Designing a minibinder against an aminoglycoside phosphotransferase domain

A loop proline, beside a leucine-rich helix, is the landmark of this site on an aminoglycoside phosphotransferase domain-containing protein from Thalassotalea sp. 42_200_T64. All structures and binding effects here are model predictions, and experiments might disagree.

Target: MATYTQLNQQEIQKLADNYHLTVAEFEPMDGGNGNSSHLMKTEESSYVLTVCDDKIFDEVFKMGKLLLLLEEHDIPCTRLISQVNSDILTTHSDKPVMLKPYIEGQVHDSLYP

Starting binder, 66 residues: MTRAEFFREMRKNGITDRMIEKQPSLNEVVASFVRAFEGMSAAEQFRQAMRAIPVIKKYVEDLMNQ

Computed backbone of the complex, before any changes:
Amino acid sequence: MATYTQLNQQEIQKLADNYHLTVAEFEPMDGGNGNSSHLMKTEESSYVLTVCDDKIFDEVFKMGKLLLLLEEHDIPCTRLISQVNSDILTTHSDKPVMLKPYIEGQVHDSLYP
Amino acid sequence: MTRAEFFREMRKNGITDRMIEKQPSLNEVVASFVRAFEGMSAAEQFRQAMRAIPVIKKYVEDLMNQ
């Protein structure tokens, strides 16, 4: 991978704080070309935290808003988890970050999300 | 349903190539649909695509008009 973000414990916990989540364990996973994903486990659930290494915030924000709209219409698609302040994205080193539920058996490769 | 098939259905329903070019995030959303559809029958996949397309169209139209 030409660009890759690897989070340490302090960094992923800081991001998880935006969602009021406490990280029990985490590990890198294949996020596909242009994304860096971590499996993030809490006591209650598992999530995929994705740093969008090669995308601009506005582009990712538009994608997130459309995904929320589709979910509102009960259309099957990737679900984004909103922060406690209701924002759908945060940043890490000026890169957009999103949180998704972990779906057991789902492949997270170069195909988004 | 493939990504190409989904884009073909979008075009049939008035989502133009120009609209797609101006909203590059649609590629990622379509990929999300294709992955979410993999456990469905072909008929169910088509039905869900037809539900999604009007929502996508309105969203893109609203963005282009502000």

Each round makes two changes to the template, the best binder so far.

1. Arginine 3 to leucine and valine 55 to threonine. Binder Arg3 grazes target Leu111, while Val55, in helix 4, rests on target Leu69, Leu70 and His73. With these changes, the binder is expected to bind less tightly, and it has no reliable pose. Threonine's hydroxyl may suit that greasy patch poorly.

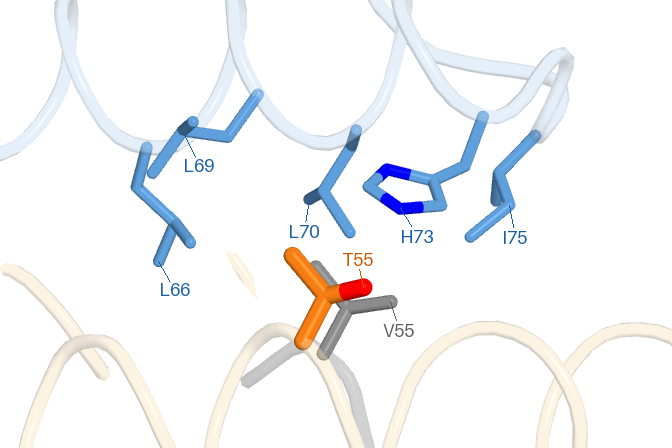
Valine 55 to threonine near target Leu69, Leu70 and His73, with the old side chain gray, the new one orange and the target blue. Each close-up shows one of several predicted models, with close polar atoms joined by dashes; the text goes by what most predictions agree on, which may be fewer bonds.

2. Consider phenylalanine 33 to leucine and isoleucine 56 to valine. In helix 3, Phe33 meets target Leu70, Ile75 and Cys77; Ile56 brushes target Leu66 and Leu70. Predicted binding improves, making this the template. Leu33 keeps only Leu70, Val56 stays marginal, and binder Phe37 gains target Pro76. Smaller side chains may let the helices settle better.

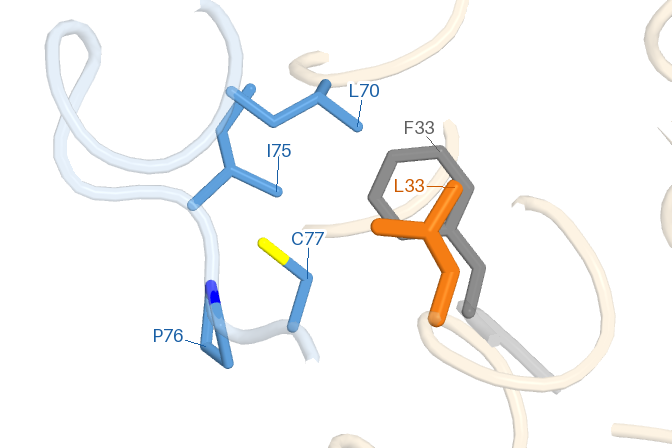
Phenylalanine 33 to leucine beside target Leu70, Ile75 and Cys77.

3. Glutamine 48 to glutamate and arginine 51 to isoleucine, both in helix 4. Gln48 lies on target Pro76; Arg51 touches target Ile75 and hydrogen-bonds to the His73 and Asp74 backbone. This binder is predicted to bind far more weakly than the template, with no trustworthy pose. Isoleucine cannot make those bonds, and glutamate may repel Asp74.

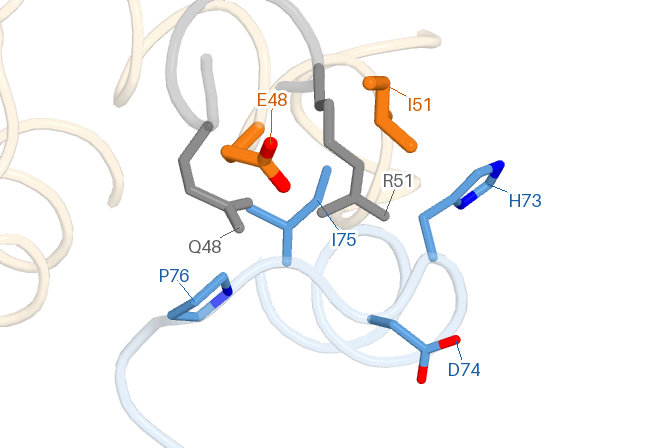
Glutamine 48 to glutamate and arginine 51 to isoleucine, overlaid on the earlier pose by target His73 through Pro76.

4. Arginine 35 to glutamate and arginine 51 to lysine. Arg35 skims target Gln106, Val107 and Pro113, and Arg51 holds the loop backbone. The changes seem to do nothing to predicted binding, so the template stays. Glu35 remains peripheral, while Lys51 keeps Ile75 and the Asp74 bond, suggesting that another long, positive donor can substitute.

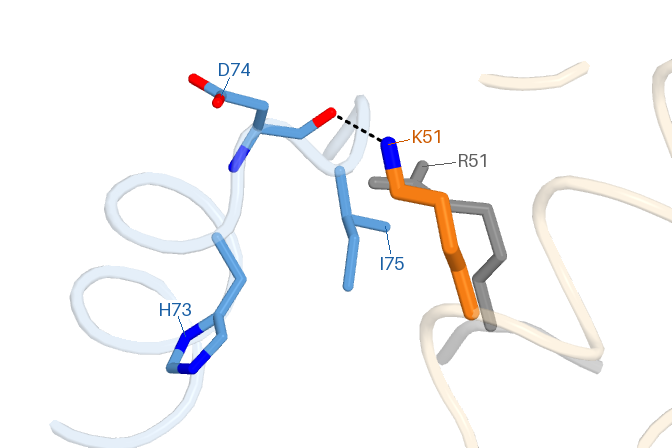
Arginine 51 to lysine beside target His73, Asp74 and Ile75.

5. Valine 29 to isoleucine and valine 55 to methionine. Val29, in helix 3, sits against target Met63, Leu66 and Leu67, and Val55 against Leu69, Leu70 and His73. Modelled binding deteriorates sharply, leaving no dependable pose. Both replacements are hydrophobic but larger, so crowding at either position is plausible.

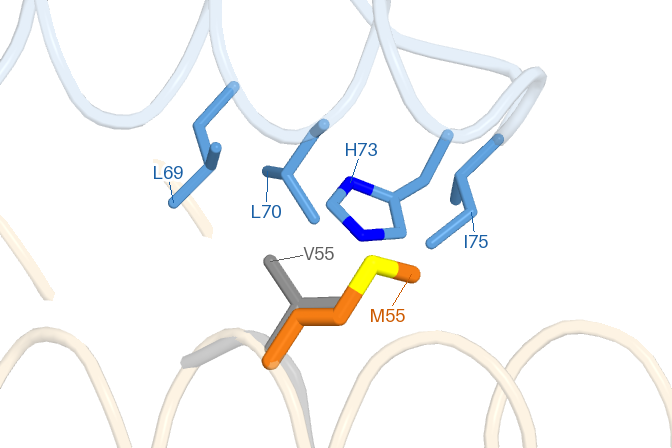
Valine 55 to methionine, overlaid on the earlier pose near target Leu69, Leu70 and His73.

6. Valine 55 to tyrosine and tyrosine 59 to leucine. One turn beyond Val55's leucine patch, Tyr59 covers target Lys62, Lys65, Leu66 and Leu69 and hydrogen-bonds to the Lys62 backbone. With this pair, much looser binding is expected. Tyr55 adds Ile75, but Leu59 retains only Lys62 and Leu66, without the bond, and binder Glu28 leaves target Met63. Either extra bulk at 55 or lost reach at 59 could be responsible.

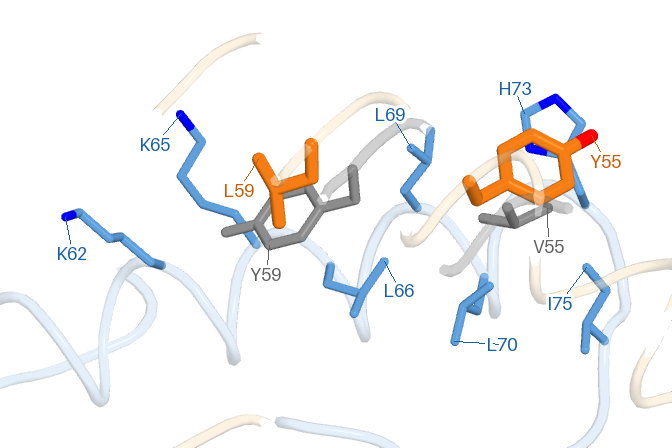
Valine 55 to tyrosine and tyrosine 59 to leucine along target Lys62, Leu66, Leu69 and His73.

7. Consider arginine 3 to valine and serine 32 to glutamate. Arg3 just reaches target Tyr112; Ser32, in helix 3, hydrogen-bonds to both the backbone and side chain of target Thr78. Predicted binding worsens greatly, and no convincing pose emerges. Glutamate is probably too long for serine's niche and lacks its donor hydroxyl, though losing Arg3 may contribute.

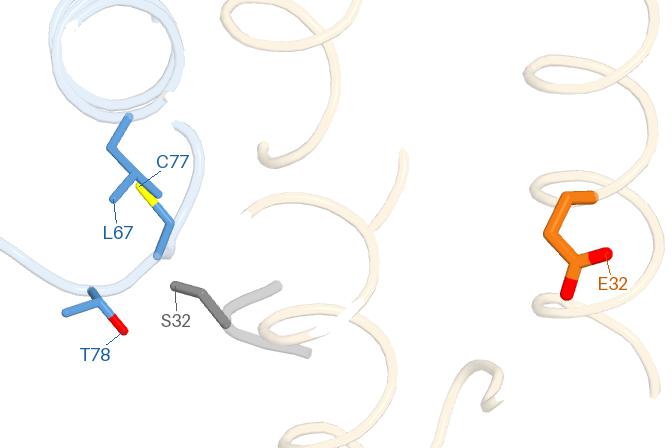
Serine 32 to glutamate, overlaid on the earlier pose near target Leu67, Cys77 and Thr78.

8. Alanine 36 to valine and glutamine 48 to lysine. Ala36 nestles against target Pro76 and Cys77, and Gln48 also meets Pro76. This binder is computed to bind far more weakly, without a reliable pose. A branched side chain may not fit at 36, or a charge at 48 may suit the proline poorly.

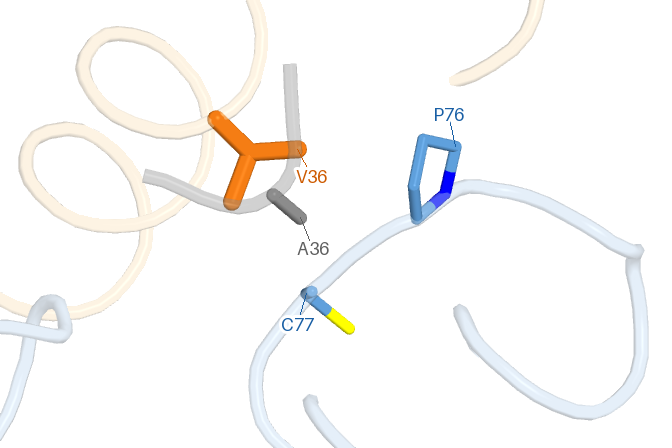
Alanine 36 to valine beside target Pro76 and Cys77.

9. Valine 29 to leucine and arginine 51 to methionine. Val29 contacts target Met63, Leu66 and Leu67; Arg51 bonds to the His73 and Asp74 backbone. The changes seem to hurt predicted binding badly, and the pose becomes uncertain. Rounds 3 and 5 suggest the same two suspects: a lost donor at 51 and excess bulk at 29.

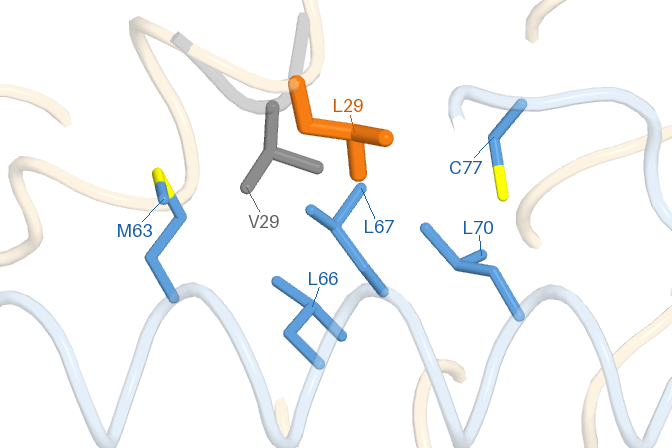
Valine 29 to leucine, overlaid on the earlier pose among target Met63, Leu66 and Leu67.

10. Arginine 35 to isoleucine and valine 55 to lysine. Arg35 lies at the rim near target Pro113, and Val55 on Leu69, Leu70 and His73. Modelled binding falls steeply, with no credible pose. Since 35 tolerated glutamate, a long, charged lysine against the leucines is the likelier cause.

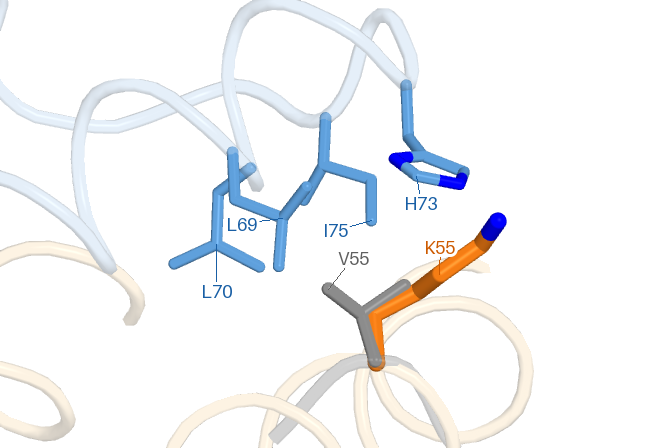
Valine 55 to lysine, overlaid on the earlier pose near target Leu69, Leu70 and His73.

11. Alanine 31 to valine and valine 55 to leucine. Ala31 grazes target Tyr112 and Pro113, while Val55 occupies its usual patch. With these changes, the binder is expected to bind much less tightly. The pose shifts: Val31 meets target Leu111 and Tyr112, Leu55 has no stable contact, and binder Phe37 leaves Pro76. Added bulk at either position may push the binder out of place.

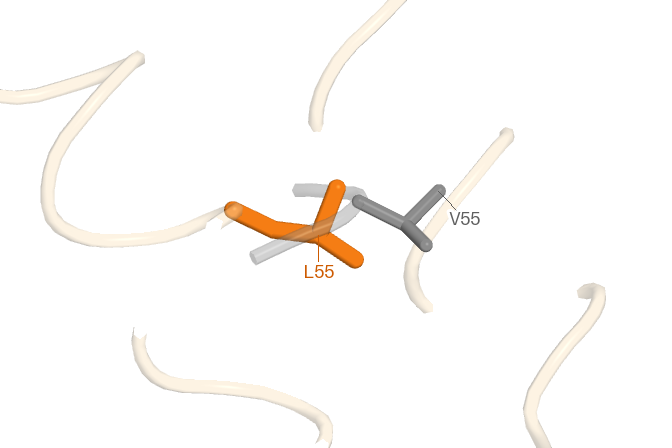
Valine 55 to leucine, with the old binder overlaid on the new pose and no target residue close enough to draw.

12. Consider glutamate 28 to aspartate and leucine 63 to aspartate. Binder Glu28 touches target Met63, and binder Leu63 touches target Lys62. The pair tends to leave predicted binding alone, so the template stands. Both contacts survive, and Asp63 adds a salt bridge to Lys62, perhaps too exposed to water to gain much.

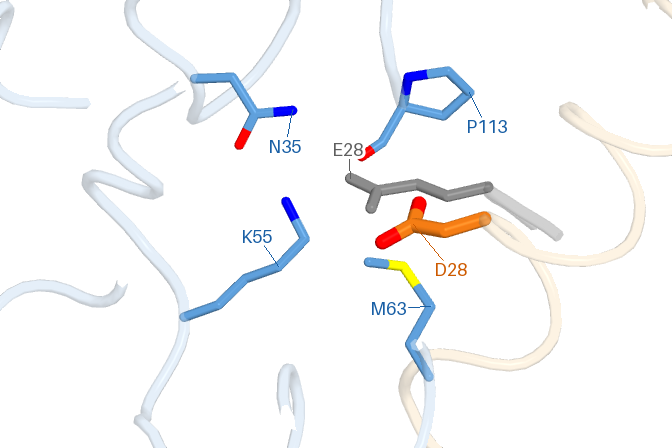
Glutamate 28 to aspartate near target Lys55, Met63 and Pro113.

13. Serine 25 to phenylalanine and glutamine 48 to tryptophan. At opposite ends of the site, Ser25 touches target Met63 and Gln48 touches Pro76. This binder is predicted to bind far more strongly and becomes the template. Phe25 spreads over target Lys62, Met63 and Leu66, and Trp48 over Asp74, Ile75 and Pro76. Binder Gln23 gains a hydrogen bond to Lys62, while Arg51 loses its backbone bonds, so those are evidently dispensable here. The rings probably bury more surface, though their shares cannot be separated.

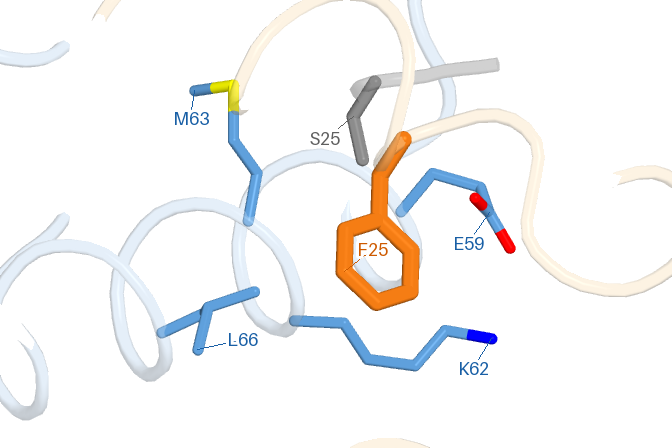
Serine 25 to phenylalanine beside target Lys62, Met63 and Leu66.

14. Arginine 35 to proline and methionine 40 to phenylalanine. Arg35 now leans on target Tyr112, and Met40, in a loop, on Pro76. The changes seem to make no real difference to modelled binding, and neither is kept. Pro35 makes no lasting contact, binder Glu28 picks up Tyr112, and Phe40 retains Pro76. Both positions look forgiving.

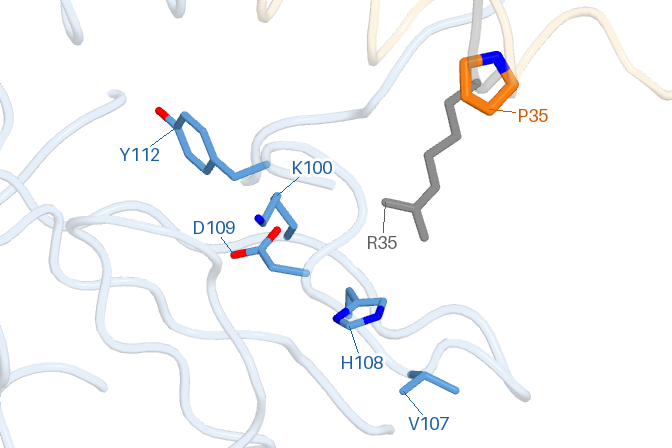
Arginine 35 to proline near target Val107, Asp109 and Tyr112.

15. Phenylalanine 25 to histidine and phenylalanine 37 to tyrosine. Phe25 covers target Lys62, Met63 and Leu66; Phe37 meets Pro76. Predicted binding deteriorates against the template. His25 hydrogen-bonds to target Glu59 but gives up Leu66, Tyr37 keeps Pro76, and binder Gln23, Trp48 and Tyr59 each shed some contact. More polar rings may suit these largely nonpolar surfaces less well.

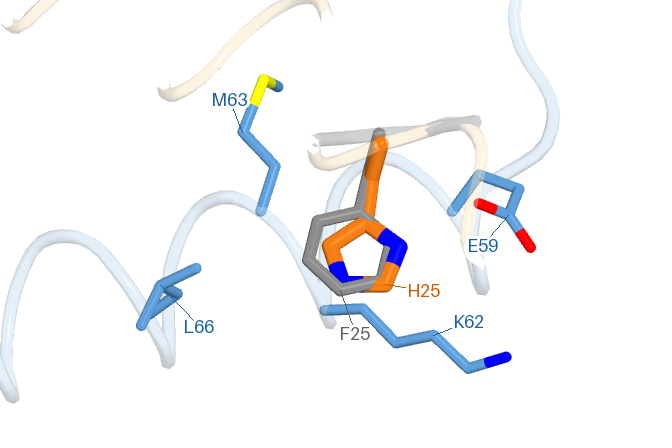
Phenylalanine 25 to histidine near target Glu59, Lys62, Met63 and Leu66.

16. Glutamate 21 to aspartate, in helix 2, and asparagine 27 to aspartate, in helix 3. Neither original residue contacts the target consistently. With both aspartates, the binder is expected to bind more tightly, and it becomes the template. Asp21 stays clear and Asp27 only brushes target Pro113. Binder Arg3 and Ala31 gain Pro113 and Arg35 bonds to the target Ser110 backbone, while some contacts elsewhere lapse, including Phe25's with Leu66. The aspartates' own contacts do not explain the gain.

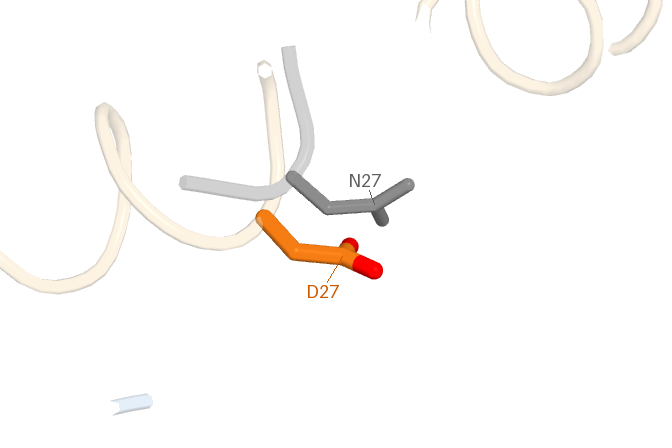
Asparagine 27 to aspartate, with no target residue close enough to draw.

The best design carries the changes from rounds 2, 13 and 16. It has a confidently modelled interface and is predicted to bind far better than the start.

Final binder: MTRAEFFREMRKNGITDRMIDKQPFLDEVVASLVRAFEGMSAAEQFRWAMRAIPVVKKYVEDLMNQ

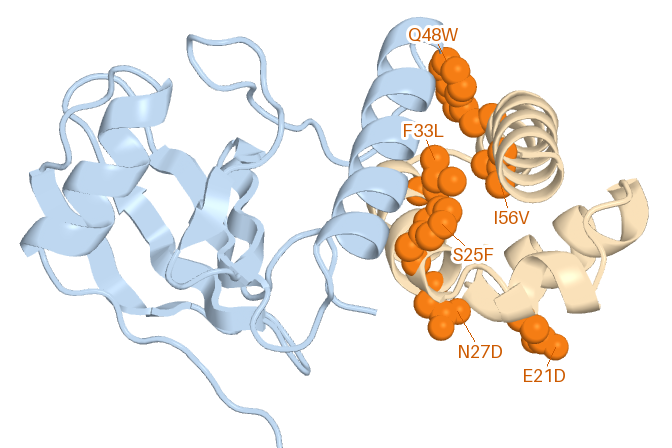
The final complex, with the target pale blue, the binder pale orange and the changed side chains as orange spheres.

So what does this target want? Allowing for the paired changes, the predictions favor a compact center: binder Val29, Leu33 and Val55 against the target's leucines, Ala36 by Pro76, and Ser32 bonding to Thr78. Around it they favor large aromatics, with binder Phe25 on target Lys62 and Met63, Trp48 on Asp74 through Pro76, and Tyr59 along the helix. Aspartates at binder 21 and 27 are favored together, arginine or lysine is the safer choice at 51, and 35, 40 and 63 look tolerant.

The predictions argue against enlarging binder positions 29, 32, 36 or 55, putting a polar group at 55 or a charge at 48, and making the rings at 25 and 37 more polar.